# Shaping a minibinder against a cytoplasmic protein from Stappiaceae

The target is a cytoplasmic protein from Stappiaceae.

Target sequence: MNPDAVVAAHKLSTRQRQRYQNDTQVGCFYCEAVFLAKEIEEWCNEIGEREVTAMCPRCGIDSVISIQEVAELGVSGEEFPKLLKAMSRRWFRQ

Starting minibinder: GAEYYRVRLPDGSFREIIVSKRKNSYNVLVRILGANPVETGRRDVSRLRAIGIKVPDPDDLGRIVVPAKSLEELRRVIRALQQ

Computed backbone of the complex, before any changes:
Amino acid sequence: MNPDAVVAAHKLSTRQRQRYQNDTQVGCFYCEAVFLAKEIEEWCNEIGEREVTAMCPRCGIDSVISIQEVAELGVSGEEFPKLLKAMSRRWFRQ
Amino acid sequence: GAEYYRVRLPDGSFREIIVSKRKNSYNVLVRILGANPVETGRRDVSRLRAIGIKVPDPDDLGRIVVPAKSLEELRRVIRALQQ
Repeated sequence: MNPDAVVAAHKLSTRQRQRYQNDTQVGCFYCEAVFLAKEIEEWCNEIGEREVTAMCPRCGIDSVISIQEVAELGVSGEEFPKLLKAMSRRWFRQ
Repeated sequence: GAEYYRVRLPDGSFREIIVSKRKNSYNVLVRILGANPVETGRRDVSRLRAIGIKVPDPDDLGRIVVPAKSLEELRRVIRALQQ
């Protein structure tokens, strides 16, 4: 997996609320689950903004990214699960 | 939902502790809302490791994830983070 994408995709894991639609395809890079954004039940805070960052509905960690946004980094939909695994290793040392 | 705890830090920032219950365990997410989140997160990790909690390094935003396998372990983690 391209290490630049692992770092760049991490920056997309905050303040997603205005960028996601209900049918946005997303995944968690802590537990590697894939789901639709409408399944997100809780949003945590950022400095200056309340309830803007997605929390994974499966594990509760604020580690959610979208397939559509990482496509702009050159990661195909088929590569998305590999990106989640690489990010899990990089950011959570698994 | 998640249960939230907030601790005011001496520099005016906050440690926000978010507990998500899983079937037989808990995930504790720790976020620093304020200045120096990475340095503060590293100190928090060091304190947790000193009492025997296995925890990875913080990410580039100073966020920490602590999985807890029991309510007793969860209470130890929360107590350590509220000091």

All the structures and binding outcomes here come from computation; none is a measurement.

## The binder's strands

The first trial pairs S20M with L29Y. The binder's Ser20, on its second strand, only grazes the target's Met55, Cys59 and Gly60, while Leu29, on the third, rests against the target's Ile61 and Asp62. In the prediction, the pair appears severely detrimental to binding. The model can no longer place the binder reliably. Both side chains grow, so crowding is plausible, though either could be responsible. The starting design remains the parent sequence, the best so far, on which each trial builds.

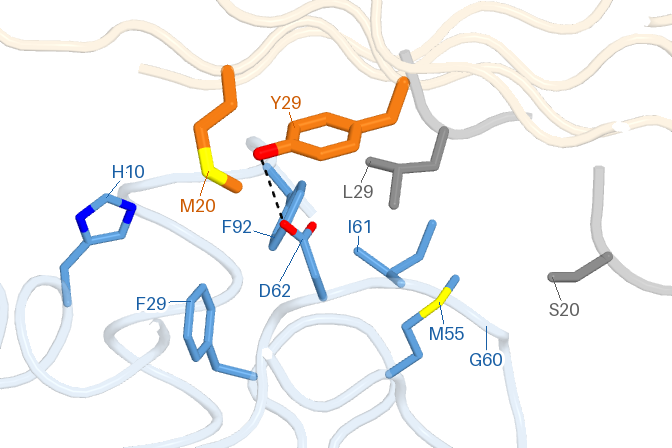
L29Y and S20M, with old side chains in gray, new ones in orange and target residues, including Met55, Ile61 and Asp62, in blue. Here and below, any dashes link polar atoms that lie close in one sampled model; the text follows the consensus of the predictions, so the two can differ.

Next come R31N and V65Y. Arg31, on the third strand, lies against the target's Cys44, hydrogen-bonds to the Asn45 backbone and forms salt bridges with Glu46 and Asp62. Val65, on the fourth, nestles among the target's Tyr30, Ile61 and Phe92. Judged against the parent sequence, these swaps confer greatly diminished predicted binding, and no dependable pose emerges. Asparagine lacks arginine's reach and charge, and tyrosine may overfill the valine's hydrophobic seat. Either could suffice, so the swaps are dropped.

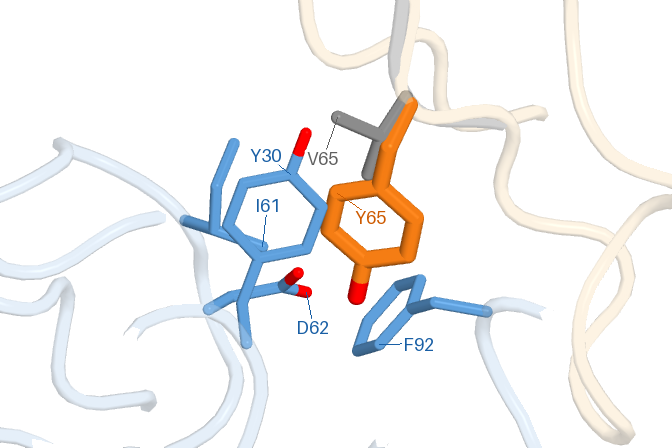
V65Y near the target's Tyr30, Ile61 and Phe92, with the variant overlaid on the earlier pose.

S20E returns to the lightly engaged serine, together with L33I, where the third-strand leucine brushes the target's Asn45 and Ile47. Our model estimates that the pair sharply diminishes binding, leaving the docking uncertain, and neither swap is kept. Both variants that enlarge Ser20 fare badly, which may mean space is tight there, but each carries another swap that could be the cause.

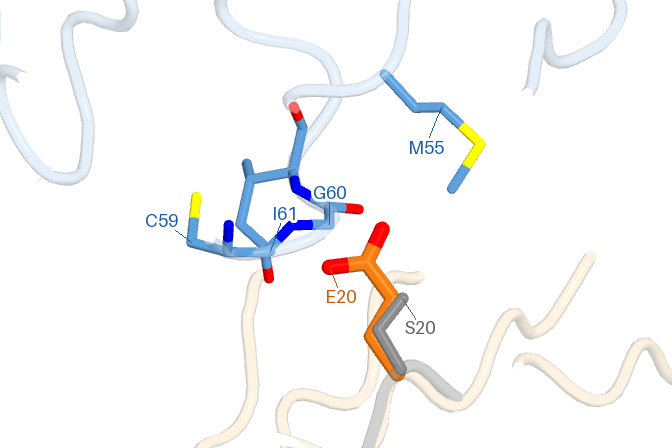
S20E near the target's Met55, Cys59 and Gly60, with the variant overlaid on the earlier pose.

## Loops facing the target's Cys59 and His10

The next trial changes separate binder loops with R22L and L61R. Arg22 has no consistent partner, and Leu61 leans on His10, in a target helix. By the model's reckoning, this variant is a much stronger binder than the parent sequence, and takes its place. Leu22 now sits against the target's Cys59. Arg61 keeps the His10 packing and adds hydrogen bonds to the His10 backbone and the target's Ser13. Leucine probably suits a nonpolar patch, while arginine offers both a greasy stem and a polar tip. We cannot divide the credit between them.

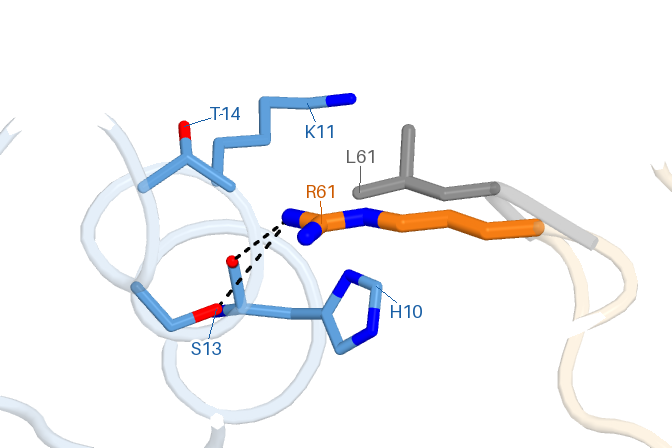
L61R beside the target's His10, Lys11, Ser13 and Thr14.

D59S and R61F follow, replacing that newly bonded arginine and a loop aspartate that only skims the target's His10 and Trp91 in the current parent sequence. Predicted binding under these swaps is badly impaired, with no convincing complex. Phenylalanine cannot supply arginine's side-chain hydrogen bonds, although losing the aspartate could also unsettle the loop. Asp59 and Arg61 stay.

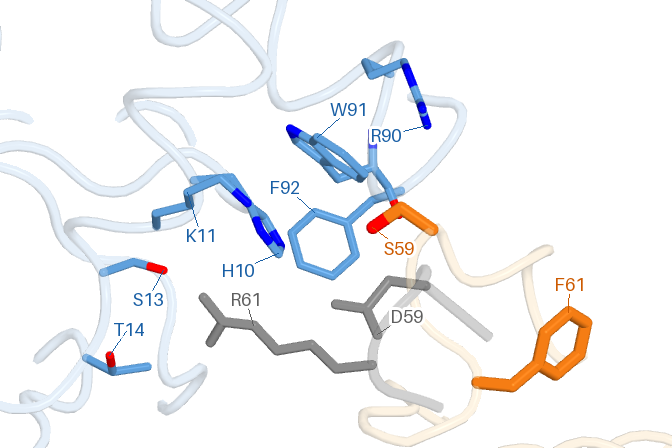
R61F and D59S near the target's His10, Ser13 and Trp91, with the variant overlaid on the earlier pose.

## Strands facing the target's Glu42 to Glu46

Y4E is tried with R31Y. Tyr4, on the binder's first strand, makes glancing contact with the target's Glu42, Trp43 and Met55, and Arg31 still bridges to Glu46 and Asp62. The combination appears highly detrimental to modelled binding and is set aside. Without a trustworthy pose we can only infer why, but adding a negative charge and removing a positive one both seem ill suited to this acidic surface.

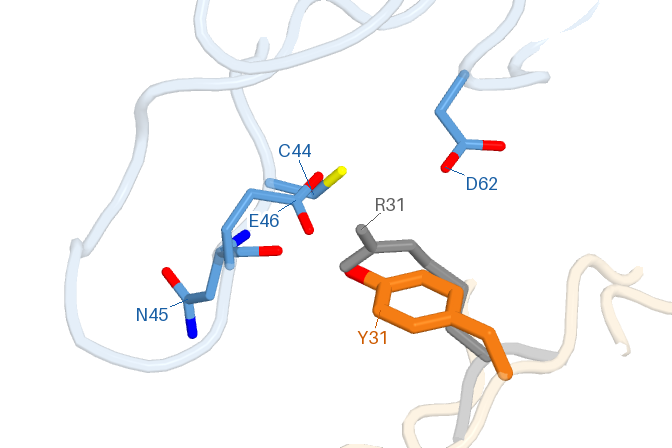
R31Y near the target's Cys44, Asn45, Glu46 and Asp62, with the variant overlaid on the earlier pose.

## The loop leading into the binder's fourth strand

P58N alters a loop proline with no lasting target contact. Judged against the parent sequence, it confers improved predicted binding, and it is carried forward. Asn58 finds no steady partner either, but the binder's nearby Asp60 gains a hydrogen bond to the target's His10. Proline restricts the backbone, so replacing it may let the loop settle more comfortably against the target.

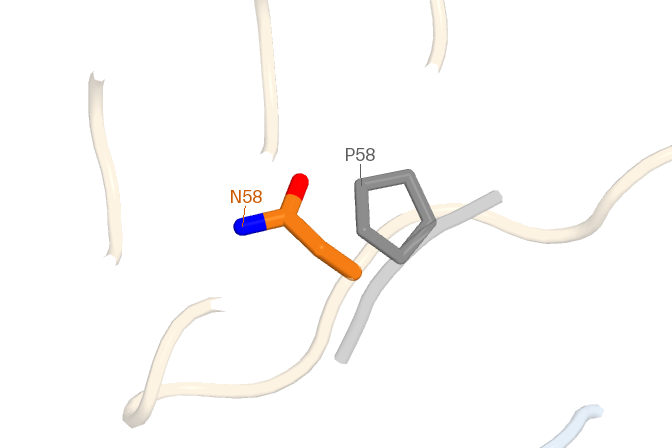
P58N, with no target residue close enough to be drawn.

Further along is R63W. The binder's Arg63 hydrogen-bonds to the target's His10 and engages its Asp62 through packing, a backbone hydrogen bond and a salt bridge. Our model estimates that this swap drastically diminishes binding, and it cannot settle on an arrangement of the chains. Because the swap stands alone, the loss belongs to this position. A rigid, neutral indole presumably cannot replace a flexible cation beside the target's carboxylate, and Arg63 stays.

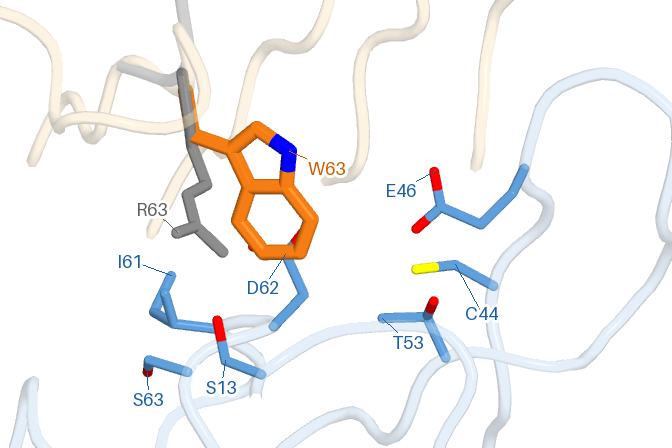
R63W near the target's Ser13, Glu46 and Asp62, with the variant overlaid on the earlier pose.

## The first and third strands

Y4R revisits the tyrosine, now in slight contact with the target's Glu42, Cys44 and Met55. By the model's reckoning, the Y4R variant is a stronger binder than the parent sequence, which it replaces. Arg4 forms salt bridges with the target's Glu42 and Glu51 and hydrogen-bonds to the Trp43 backbone. Elsewhere, the binder's Glu16 gains a hydrogen bond to the target's Asn45, and Arg63 gains one to Ser13. The likely advantage is a long, positive side chain reaching acids that tyrosine left unused.

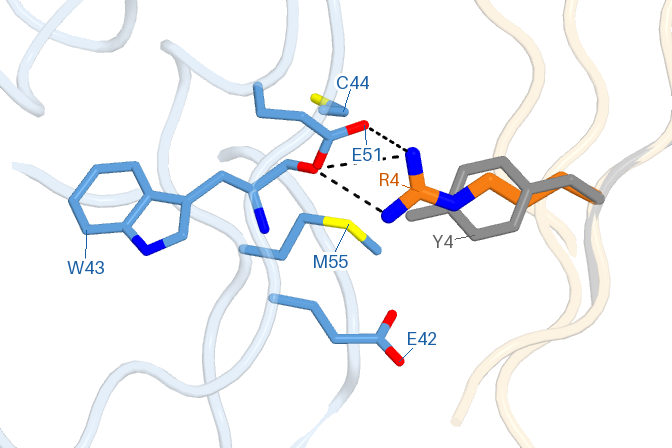
Y4R beside the target's Glu42, Trp43 and Glu51.

N27Q and R31K are chemically conservative swaps on the third strand. Asn27 hydrogen-bonds to the backbone of the target's Cys59 and lies against Ile61, while Arg31 maintains its network with Cys44, Asn45, Glu46 and Asp62. Binding under this pair is predicted to be severely impaired, with no well-defined pose, so both originals stay. Glutamine keeps the amide but pushes it further out, and lysine keeps the charge but lacks arginine's flat fan of hydrogen-bond donors. Precise geometry probably matters at one or both sites.

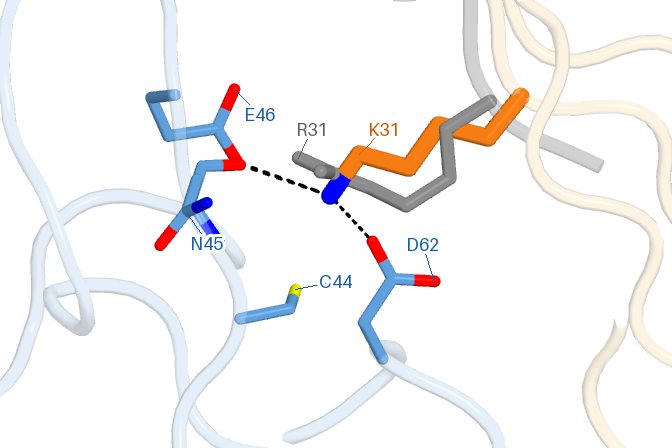
R31K beside the target's Cys44, Asn45, Glu46 and Asp62.

## Loops facing the target's Cys59 and Arg93

L22Q comes with D57T. Leu22 covers the target's Cys59, and Asp57, in a binder loop, forms a salt bridge with the target's Arg93. The pair appears detrimental to computed binding and is not retained. Gln22 only grazes the target's Arg58 and Cys59, and Thr57 merely brushes Trp91, Phe92 and Arg93. The binder's Asn27 also loses its packing against Ile61, and Arg63 its hydrogen bond to Ser13. Giving up both a nonpolar contact and a charge pair probably loosens the fit.

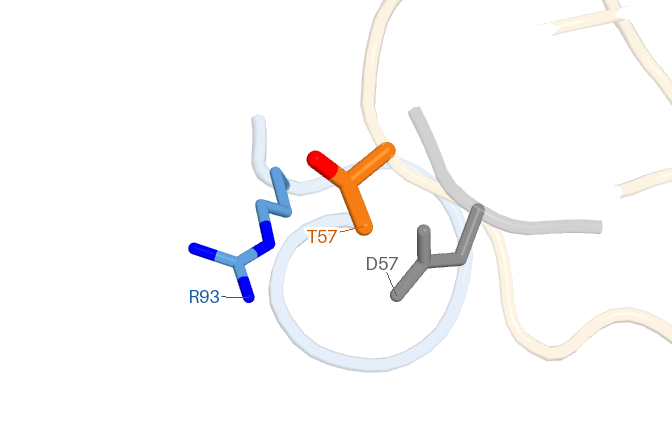
D57T beside the target's Arg93.

D57L then replaces the same salt-bridging aspartate on its own. Judged against the parent sequence, it confers greatly diminished binding in the model. Leu57 does lie against the target's Arg93, but the salt bridge is gone, as is the hydrogen bond from the binder's Glu16 to Asn45. Packing seems a poor substitute for charge here, in keeping with the threonine variant, and Asp57 stays. The contacts do not explain why this single swap costs more than the preceding pair.

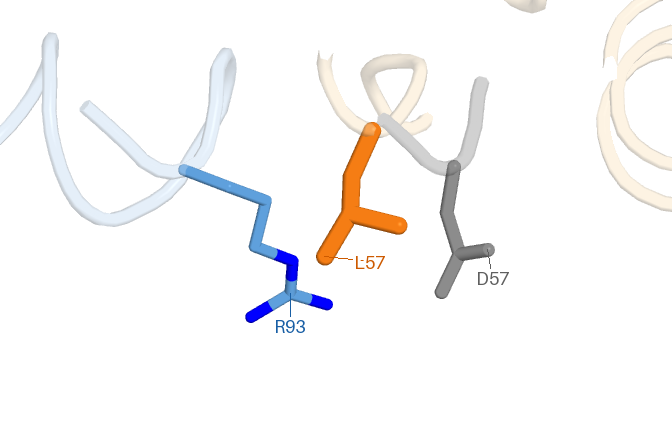
D57L beside the target's Arg93.

## The binder's fourth strand and second helix

I64V trims a methylene from a fourth-strand residue that has no stable contact with the target. Our model estimates that it diminishes binding by a wide margin, so it is dropped. Val64 makes no stable contact either, leaving the result unexplained by the interface. One guess is that the isoleucine supports the binder's fold and thereby positions its neighbours Arg63 and Val65.

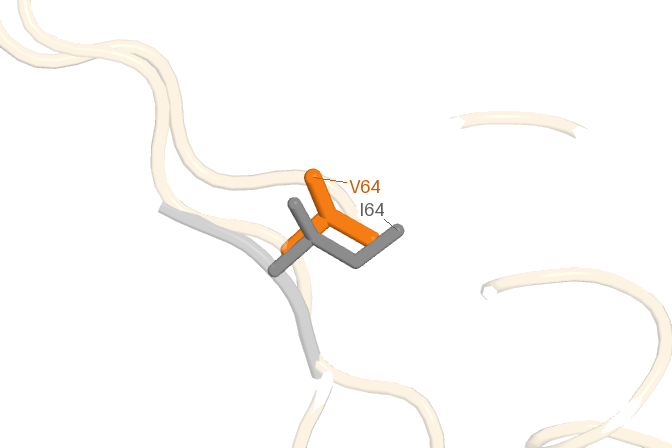
I64V, with no target residue near enough to be shown.

L71E puts a charge into the binder's second helix, where Leu71 likewise has no regular target partner. By the model's reckoning, the L71E variant is about as good a binder as the parent sequence, which stays unchanged. Glu71 does not engage the target either. The site apparently tolerates quite different chemistry, although the previous trial shows that a lack of contacts is no guarantee of this.

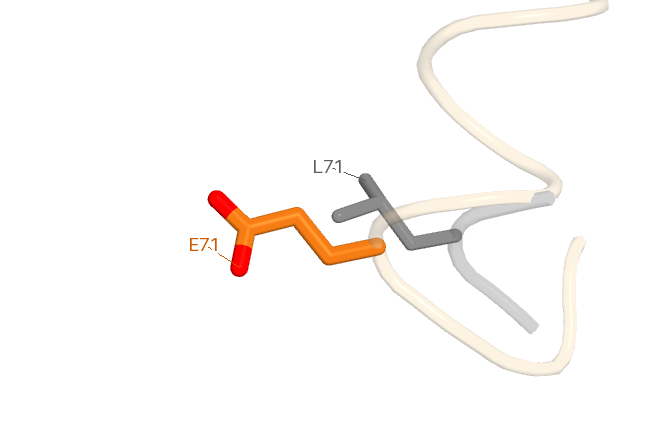
L71E, with no target residue within drawing range.

## Side chains that reach the target's backbone

R4Q replaces the binder arginine that pairs with the target's Glu42 and Glu51 and bonds to the Trp43 backbone. Modelled binding under R4Q is heavily impaired, and Arg4 is retained. Gln4 holds no steady contact at all. Neither neutral tyrosine nor neutral glutamine matches arginine here, and the variant carrying glutamate also fares poorly, which suggests that positive charge with enough reach is what counts.

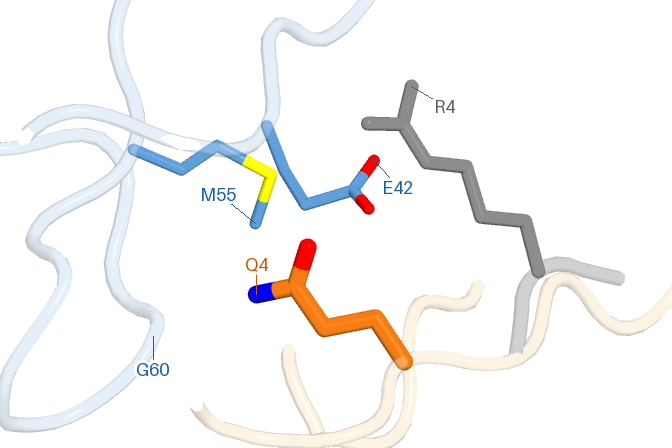
R4Q near the target's Glu42, Met55 and Gly60, with the old binder overlaid on the new pose.

N27D changes the charge but hardly the shape of the asparagine that bonds to the target's Cys59 backbone and touches Ile61. The swap appears strongly detrimental to predicted binding, gives no reliable pose and is discarded. If the asparagine donates its hydrogen bond to a backbone carbonyl, aspartate could not do so, and its charge would be costly beside Ile61. Taken with the glutamine variant, this suggests a need for a neutral amide of just this length.

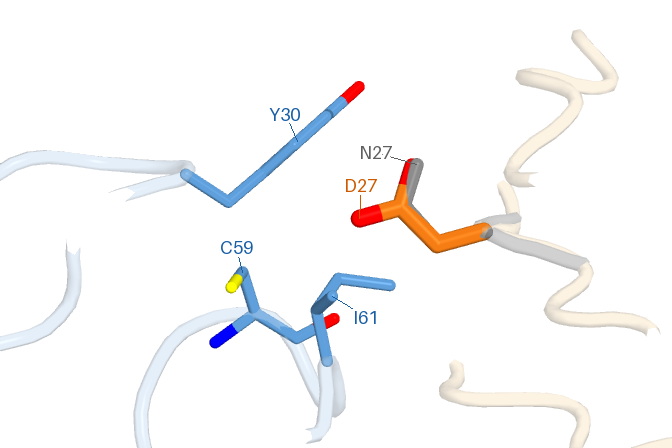
N27D near the target's Tyr30, Cys59 and Ile61, with the variant overlaid on the earlier pose.

## The resulting complex

The best design overall carries Y4R, R22L, P58N and L61R. It is predicted to bind far better than the starting design, and its interface is modelled with confidence.

Final minibinder: GAERYRVRLPDGSFREIIVSKLKNSYNVLVRILGANPVETGRRDVSRLRAIGIKVPDNDDRGRIVVPAKSLEELRRVIRALQQ

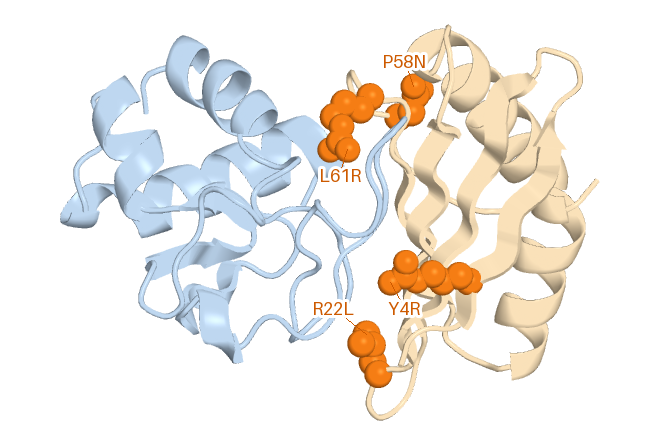
The whole final complex, with the target in pale blue, the binder in pale orange and side chains that differ from the start as orange spheres.

## What this target wants

The predictions favor arginines against the target's acidic loops: the binder's Arg4 for Glu42 and Glu51, Arg31 for Glu46 and Asp62, and Arg63 for Asp62. Single swaps support Arg4 and Arg63, whereas Arg31 is only ever changed in company. The target's Arg93 calls for the opposite charge, supplied by Asp57.

Around the target's Cys59 and Ile61, the models favor the binder's neutral Asn27 and compact nonpolar side chains. Leu22 covers Cys59, Leu29 meets Ile61, and Val65 fits among Tyr30, Ile61 and Phe92, while the untested Ile18 rests on Met55. Near the target's His10 and Trp91, they favor a polar binder loop with asparagine rather than proline at position 58. Arg61 belongs to this loop, though in the final model it packs against the target's Thr14, so its earlier hydrogen bonds may not be essential.

The predictions argue against neutralizing the salt bridges, putting an acid at binder position 27 or shortening Ile64. More tentatively, since the evidence comes from paired swaps, they discourage extra bulk at binder positions 20, 29 and 65.